# Fitting an antibody Fv to an AsnC/Lrp ligand-binding domain

The surface covered by the binder combined helices, loops and strands of the target, the transcription regulator AsnC/Lrp ligand binding domain-containing protein.

Target sequence: MTKNAGKIYLLINTEIGKERYVRDELRKLEHVNSADMITGRYDIIATLEGESVGEIFATVINSIRAIKGIVRTETNVVFN

Starting antibody Fv: VH: EVQLVESGGGLVQPGGSLRLSCAASGFDAINSTAHWVRQAPGKGLEWVASILVIFSYISYADSVKGRFTISADTSKNTAYLQMNSLRAEDTAVYYCARPHFEDIDEMGPLKDYWGQGTLVTVSS VL: DIQMTQSPSSLSASVGDRVTITCRASQSVLNSLAWYQQKPGKAPKLLIYSADNLESGVPSRFSGSRSGTDFTLTISSLQPEDFATYYCQQTYSSRRTFGQGTKVEIK

Predicted starting complex, target first:
């Protein structure tokens, strides 16, 4: 039995000038509900949802890593 | 310096069981992901099962679901494939493959390391 | 599962030939595709990762490219050691499915 729907906030830094490109590529991915350019320490925040955290990453992690222009990410798993 | 060593293959009768091991060395990170891939004699590569330890996520190919169980012991840097109810069509070399980076936030090469394989023969 | 359809299943070529192998994914896998070379009795050897990145120690005559869901492995000038079977693999999902393979044989 799947006990927890998975939700993740992904904080992303990009190479200078790649913010829009990275945002737009993120928005194309399965499990990505939103991706927005933001102010502050990170350039983009994305929300990811699925039946579990494991399913989300099993499906999309390599695709996120393959987006050119991402410098680093910080994964924040939502607890309910 | 990364090495993956598969073991546990051998000759077994149909309906029998074997447990394969994939021991890793040279990794700095805790083992979190492993894939088992097999190749029947003269045939192509077939994905069998995956485990993402950090997320307790496991998946199986339809051909082995219900008969094979993938697991891992992170304290030993070892992944396992328990194979039950073996059939002649399970005869293959079994490879273990593990990602170059296991940290989900690490931005590095998207590639797997492979072992040299262990032969499983299921024969009457 | 994401189906990887590889073509041709086999080809015959001479040393010096340009060889092209294609792989089509049944859905978008972005750049998450690897190419492997396998010789008889050996484990697969990684050639290309992330669609177009050459693995360390792999000769520059190998290259990869992507157009949508279509991926291409190219050997610009075939050498004697390149006669082998080649596989594509999607690395988009943990269910690491493979193409059927392409056997490159001496003409």
């Amino acid at each position: 039995m799947t006990k927890n729907a998975g939700k993740i906030y992904l904080l992303i830094n990009t190479e200078i000038g790649k913010e829009r490109y990275v945002r737009d590529e993120l928005r194309k991915l399965e499990h990505v509900n939103s991706a927005d350019m933001i102010t502050g320490r990170y350039d983009i925040i994305a929300t990811l949802e699925g039946e579990s955290v494991g399913e989300i990453f099993a499906t999309v992690i390599n695709s996120i890593r393959a987006i050119k222009g991402i410098v680093r990410t910080e994964t924040n798993v939502v607890f309910n | 310096e990364v090495q993956l060593v598969e073991s546990g293959g051998g000759l077994v009768q149909p309906g029998g069981s074997l447990r394969l091991s994939c021991a890793a060395s040279g990794f700095d990170a805790i083992n979190s992901t492993a894939h088992w891939v097999r190749q029947a004699p003269g045939k192509g590569l077939e994905w069998v099962a995956s485990i993402l330890v950090i997320f307790s996520y496991i998946s199986y190919a339809d051909s082995v679901k219900g008969r094979f169980t993938i697991s891992a012991d992170t304290s030993k840097n070892t992944a396992y494939l328990q194979m039950n109810s073996l059939r002649a069509e399970d005869t293959a070399v079994y490879y273990c493959a593990r990602p170059h980076f296991e940290d989900i936030d690490e931005m590095g090469p998207l590639k797997d390391y492979w072992g040299q394989g262990t032969l499983v023969t299921v024969s009457s | 599962d994401i189906q990887m359809t590889q073509s041709p299943s086999s080809l015959s070529a001479s040393v010096g030939d340009r060889v092209t192998i294609t792989c089509r994914a049944s859905q978008s896998v972005l750049n998450s595709l690897a190419w492997y070379q396998q010789k008889p009795g050996k484990a697969p050897k990684l050639l290309i990762y992330s669609a177009d990145n050459l693995e360390s120690g792999v000769p520059s005559r190998f290259s990869g490219s992507r157009s949508g869901t279509d991926f291409t492995l190219t050997i610009s000038s075939l050498q004697p050691e390149d006669f082998a079977t080649y596989y594509c693999q999607q690395t988009y999902s943990s269910r690491r499915t493979f193409g059927q393979g392409t056997k490159v044989e001496i003409k």

All structures and changes in binding described here were predicted by computation, and none was measured. Residues were numbered sequentially along each chain, not by an antibody convention. Each trial modified the best design so far, the incumbent, and was compared with it. The starting design had no reliable placement on the target, so its contacts were unknown.

## Trial 1

Aspartate was put in place of heavy-chain Tyr57 (CDR-H2), and threonine in place of light-chain Ser94 (CDR-L3). The variant was inferior by the score and was dropped. It exchanged an aromatic ring for a charge, but with neither design reliably placed, no contact explained the result.

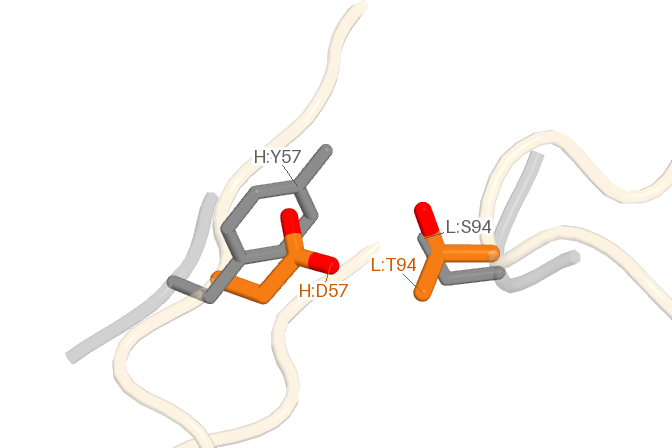
Heavy-chain Asp57 and light-chain Thr94, with no target residue near enough to draw; close-ups show old side chains in gray, new ones in orange and target residues in blue. These views use one predicted model apiece and draw its polar contacts as dashes; the text follows the consensus of the predictions, so the two can differ.

## Trial 2

Isoleucine went in place of heavy-chain Asp105 (CDR-H3), and tyrosine in place of light-chain Ser94. A weaker binder was predicted, and the incumbent stayed. Both replacements added hydrophobic surface, yet the binding position remained uncertain.

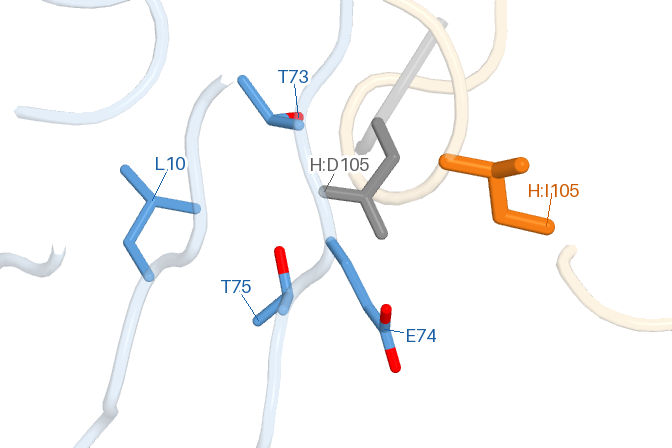
Isoleucine in place of heavy-chain Asp105, near target Leu10, Thr73, Glu74 and Thr75.

## Trial 3

Arginines stood in place of light-chain Ser93 and Ser94 in CDR-L3. By the score, this pair was inferior, and it was discarded. Two long, positive side chains could have crowded the loop, although no dependable structure showed this.

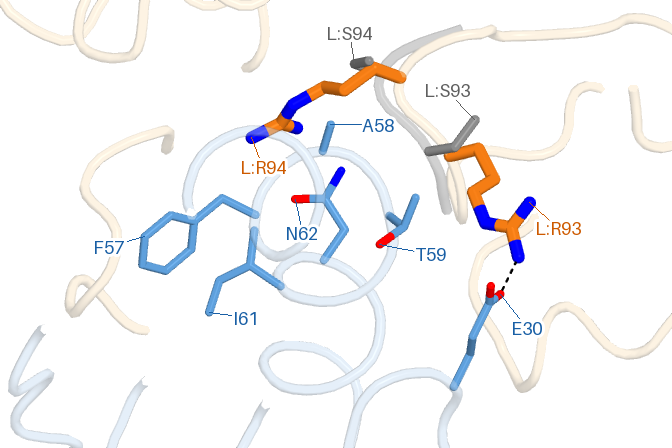
Arginines in place of light-chain Ser93 and Ser94, near target Glu30, Phe57, Ala58 and Asn62.

## Trial 4

The light chain received methionine in place of Val29 (CDR-L1) and tryptophan in place of Tyr92 (CDR-L3). It was expected to make a weaker binder and was not kept. Both side chains had grown, but the model was too uncertain to implicate either.

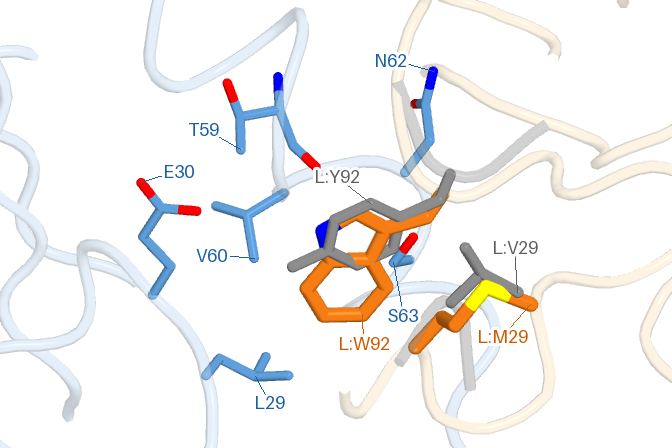
Light-chain Met29 and Trp92, near target Leu29, Glu30, Thr59 and Ser63.

## Trial 5

This trial combined isoleucine in place of heavy-chain Leu110 (CDR-H3) with tyrosine in place of light-chain Asp52 (CDR-L2). The incumbent remained superior by the score. One replacement shifted a branch point and the other removed a negative charge; their effects could not be separated or traced to contacts.

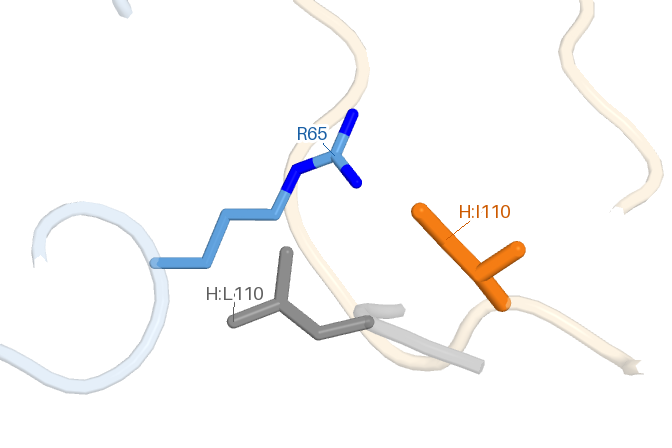
Isoleucine in place of heavy-chain Leu110, near target Arg65, with the old binder overlaid on the new pose.

## Trial 6

Arginine was tried in place of light-chain Leu30 (CDR-L1). Binding was expected to weaken, so leucine stayed. The result suggested a preference for a hydrophobic side chain, though its partners could not yet be identified.

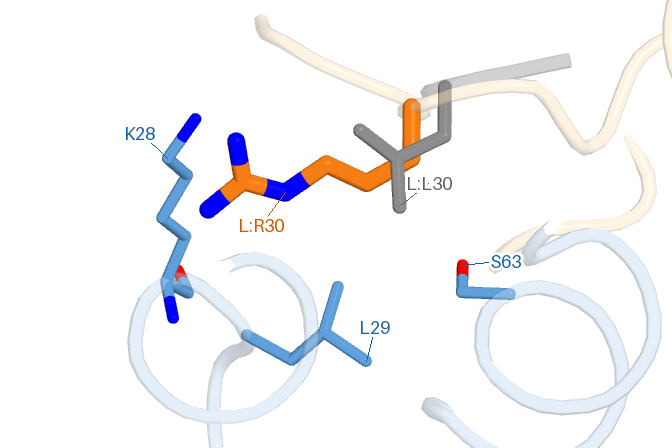
Arginine in place of light-chain Leu30, near target Lys28, Leu29 and Ser63.

## Trial 7

Glutamate was put in place of heavy-chain Ile104 (CDR-H3). This design was inferior by the score and was set aside. It had no settled placement, but a charge would be costly if this position lay against nonpolar surface.

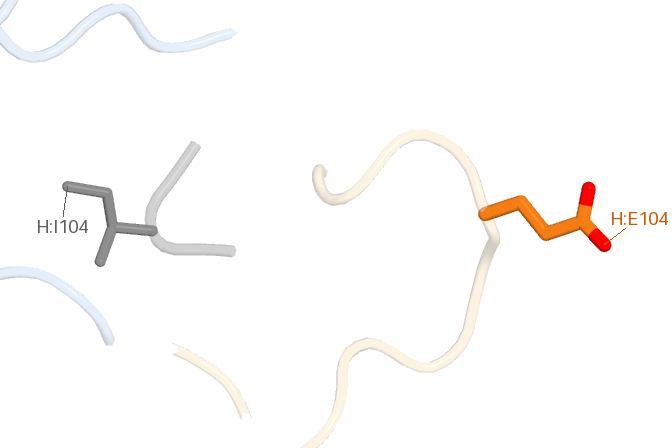
Glutamate in place of heavy-chain Ile104, with no target residue near enough to draw.

## Trial 8

The same position next received valine in place of heavy-chain Ile104. The two designs were about level by the score, and isoleucine was retained. Placement was still unresolved, but together with trial 7 this suggested that hydrophobic character mattered more than one carbon of length.

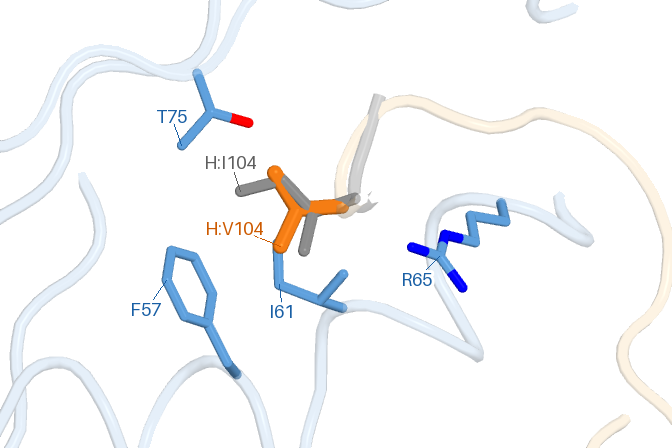
Valine in place of heavy-chain Ile104, near target Phe57, Ile61, Arg65 and Thr75.

## Trial 9

The heavy chain took arginine in place of Tyr57 and tryptophan in place of Phe101 (CDR-H3). The prediction was for weaker binding, and neither was carried forward. Both charges had now fared poorly at heavy-chain position 57, but always alongside another replacement and without interpretable contacts.

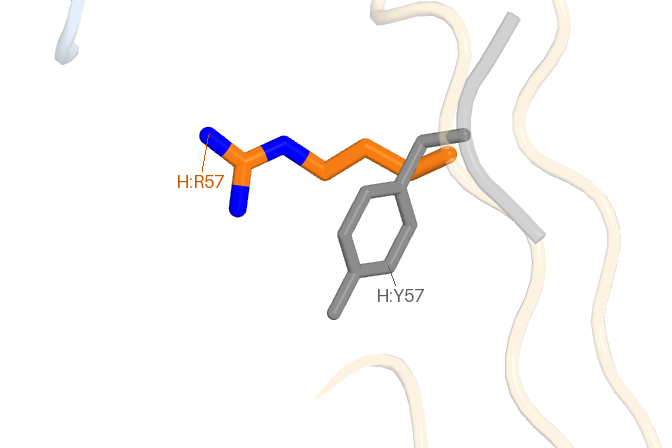
Arginine in place of heavy-chain Tyr57, with no target residue near enough to draw.

## Trial 10

Glycine went in place of light-chain Leu30, and leucine in place of light-chain Tyr92. The score marked this variant as inferior, leaving the starting design as incumbent. Glycine removed a whole hydrophobic side chain, but the unsettled model left the cause open.

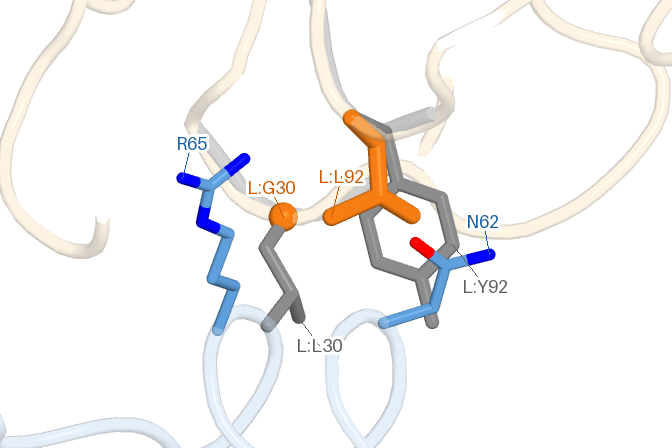
Light-chain Gly30 and Leu92, with target Asn62 and Arg65 and the old binder overlaid on the new pose.

## Trial 11

Arginine was put in place of heavy-chain Met107 (CDR-H3), whose contacts were unknown. The variant was expected to be a stronger binder and became the incumbent.

A credible binding position now emerged. Heavy-chain Arg107 packed against target Ile70, although its charge lay near that of target Arg65. Arginine combines a hydrocarbon stem with a polar tip, which may have suited a site where a hydrophobic side chain adjoined polar groups.

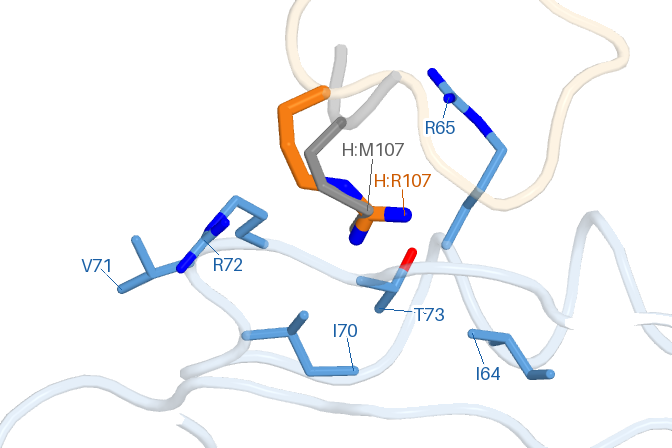
Arginine in place of heavy-chain Met107, near target Arg65, Ile70, Val71 and Thr73.

## Trial 12

CDR-L3 received aspartate in place of light-chain Thr91 and glycine in place of light-chain Tyr92. The threonine had made a backbone hydrogen bond to target Asn62, while the tyrosine only grazed target Glu30, Ala58, Thr59 and Ser63. The pair proved superior by the score, and both were carried forward.

Light-chain Asp91 kept the hydrogen bond and also packed against target Asn62; light-chain Gly92 just brushed target Thr59 and Ser63. Elsewhere in the light chain, Leu30 gained packing with target Lys28, Ser94 with target Ala58, and Asn31 a hydrogen bond to the backbone of target Ala66. Removing a bulky, little-used ring may have let the loops settle closer, although neither replacement was tested alone.

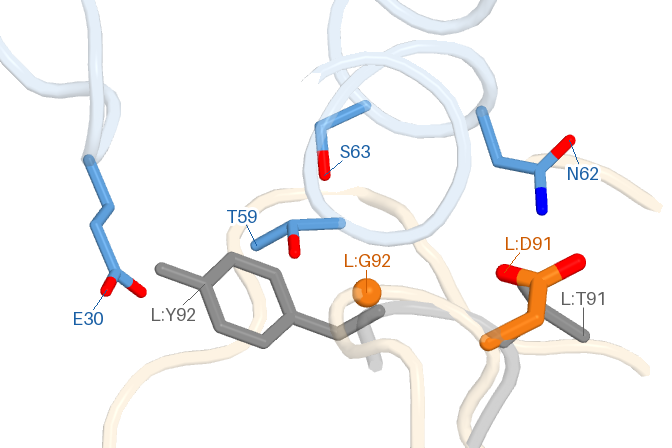
Light-chain Asp91 and Gly92, near target Glu30, Thr59, Asn62 and Ser63.

## Trial 13

Tyrosine stood in place of heavy-chain Arg107, and arginine in place of light-chain Asn53 (CDR-L2). The outgoing arginine had by now hydrogen-bonded to the backbone of target Arg65 and packed against that residue and target Ile70. The asparagine had hydrogen-bonded to target Lys68. A far weaker binder was predicted, and the variant was rejected.

The Fv no longer had a reliable placement. Tyrosine may have fitted the heavy-chain site poorly, or the new arginine may have been repelled by target Lys68.

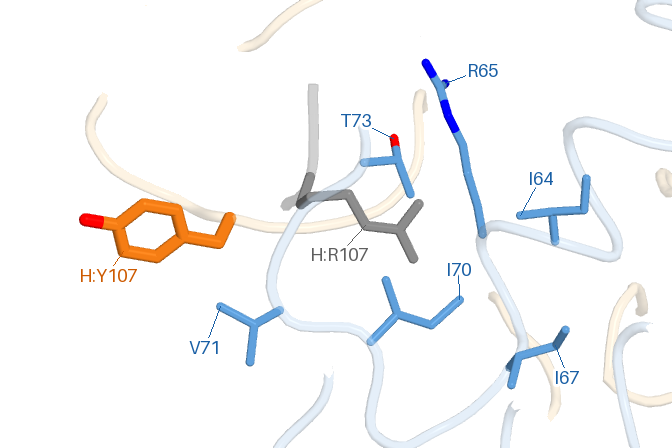
Tyrosine in place of heavy-chain Arg107, overlaid on the earlier pose near target Arg65, Ile70 and Val71.

## Trial 14

Leucine went in place of heavy-chain Phe55 (CDR-H2), and asparagine in place of light-chain Asp52. The phenylalanine had rested against target Val53, Gly54 and Phe57, and the aspartate had formed a salt bridge with target Lys68. By the score the variant was far inferior, so both original residues stayed.

Again the binding position became uncertain. Leucine lacks a flat aromatic face, and neutral asparagine cannot form a salt bridge; either loss could have been responsible.

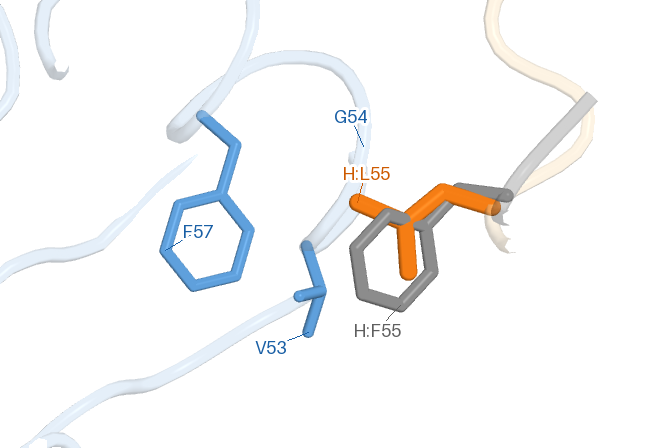
Leucine in place of heavy-chain Phe55, overlaid on the earlier pose near target Val53, Gly54 and Phe57.

## Trial 15

Tyrosines were put in place of heavy-chain Phe55, which lay against target Val53, Gly54 and Phe57, and light-chain Asn53, which hydrogen-bonded to target Lys68. This design was expected to bind more strongly and took over as incumbent.

Heavy-chain Tyr55 packed only against target Phe57, and light-chain Tyr53 preserved the bond to target Lys68. The gains appeared in CDR-L1: light-chain Gln27 hydrogen-bonded to target Glu30, Val29 made a backbone hydrogen bond to target Ser63, and Leu30 reached target Glu25. Light-chain Ser50 and Asp91 lost their packing against target Ala66 and Asn62, respectively. A small shift of the Fv may have produced the benefit, which could not be assigned to either tyrosine.

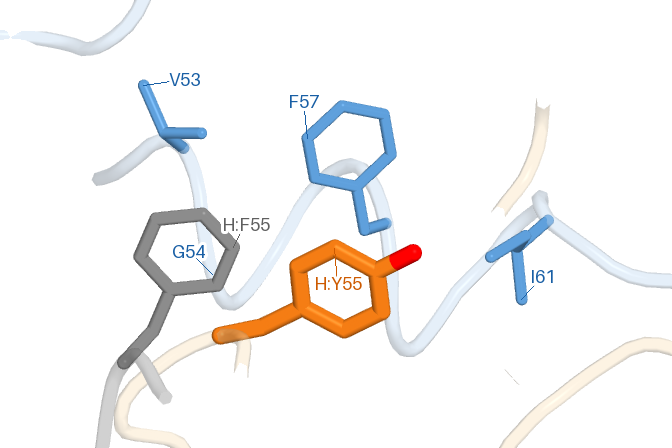
Tyrosine in place of heavy-chain Phe55, near target Val53, Gly54, Phe57 and Ile61.

## Trial 16

Arginine in place of light-chain Leu30 was tried again, now with the leucine nestled among target Glu25, Lys28, Leu29, Ser63 and Ile67. The variant was far inferior by the score and was discarded.

The arginine hydrogen-bonded to the backbone of target Lys28 but approached its positive charge, and packed only against that residue and target Leu29. Light-chain Gln27, Val29 and Asn31 lost their hydrogen bonds to the target, which new packing by light-chain Ser50, Tyr53 and Asp91 evidently did not offset. Leucine probably anchored CDR-L1 in a partly hydrophobic hollow, consistent with trials 6 and 10.

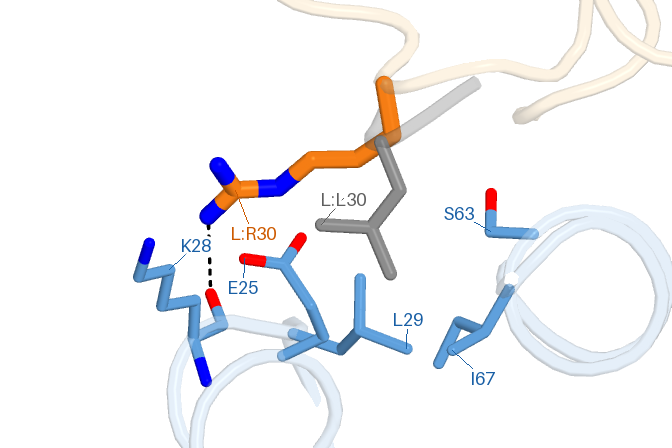
Arginine in place of light-chain Leu30, near target Glu25, Lys28, Leu29, Ser63 and Ile67.

## Trial 17

Histidine was put in place of heavy-chain Arg107, which packed against target Ile70 and hydrogen-bonded to the backbone of target Arg65. Expected binding was essentially unchanged, and arginine was retained.

The histidine packed against target Ile70 and Val71 and bonded to the latter's backbone instead. Packing combined with a backbone hydrogen bond thus seemed to matter more than a full positive charge.

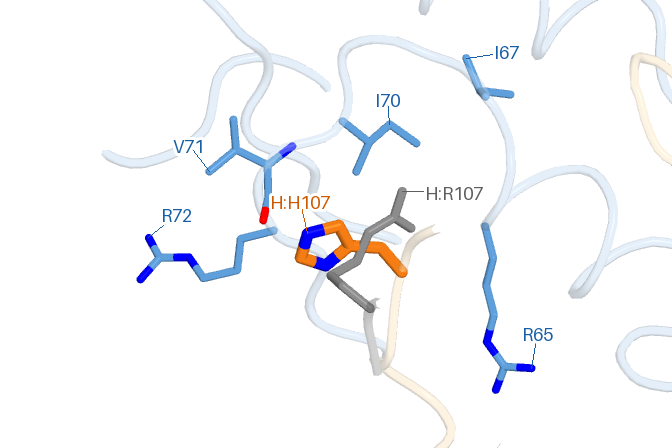
Histidine in place of heavy-chain Arg107, near target Arg65, Ile70 and Val71.

## The final design

The best design came from trial 15 and carried heavy-chain Tyr55 and Arg107 with light-chain Tyr53, Asp91 and Gly92. It was far superior to the start by the score, and its interface was predicted with moderate confidence.

Final Fv: VH: EVQLVESGGGLVQPGGSLRLSCAASGFDAINSTAHWVRQAPGKGLEWVASILVIYSYISYADSVKGRFTISADTSKNTAYLQMNSLRAEDTAVYYCARPHFEDIDERGPLKDYWGQGTLVTVSS VL: DIQMTQSPSSLSASVGDRVTITCRASQSVLNSLAWYQQKPGKAPKLLIYSADYLESGVPSRFSGSRSGTDFTLTISSLQPEDFATYYCQQDGSSRRTFGQGTKVEIK

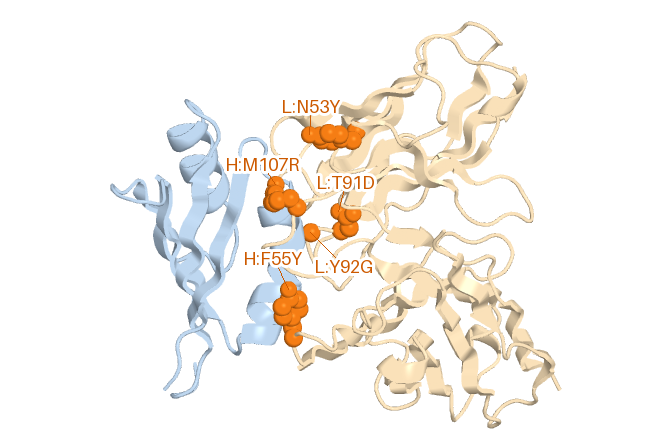
The final complex, with the target pale blue, the binder pale orange and side chains differing from the start as orange spheres.

## What the target asked of a binder

In the heavy chain, the predictions favored a small branched hydrophobic residue at 104, against target Phe57, Ile61 and Thr75, and arginine or histidine at 107, against target Ile70. Aromatic residues at 55 and 57 covered target Phe57 and Gly54, Glu55 and Ala58, while Asp105 hydrogen-bonded to target Thr73 and Thr75.

In the light chain, they favored leucine at 30, aspartate at 52 and a hydrogen-bonding residue at 53 facing target Lys68, and aspartate with glycine at 91 and 92 beside target Asn62. Light-chain framework Arg66 supplied a salt bridge to target Glu25 but was never varied.

The clearest things to avoid were arginine at light-chain 30 and glutamate at heavy-chain 104. Paired replacements also argued, less firmly, against losing the ring at heavy-chain 55 or 57, neutralizing light-chain 52, or placing a positive charge at light-chain 53.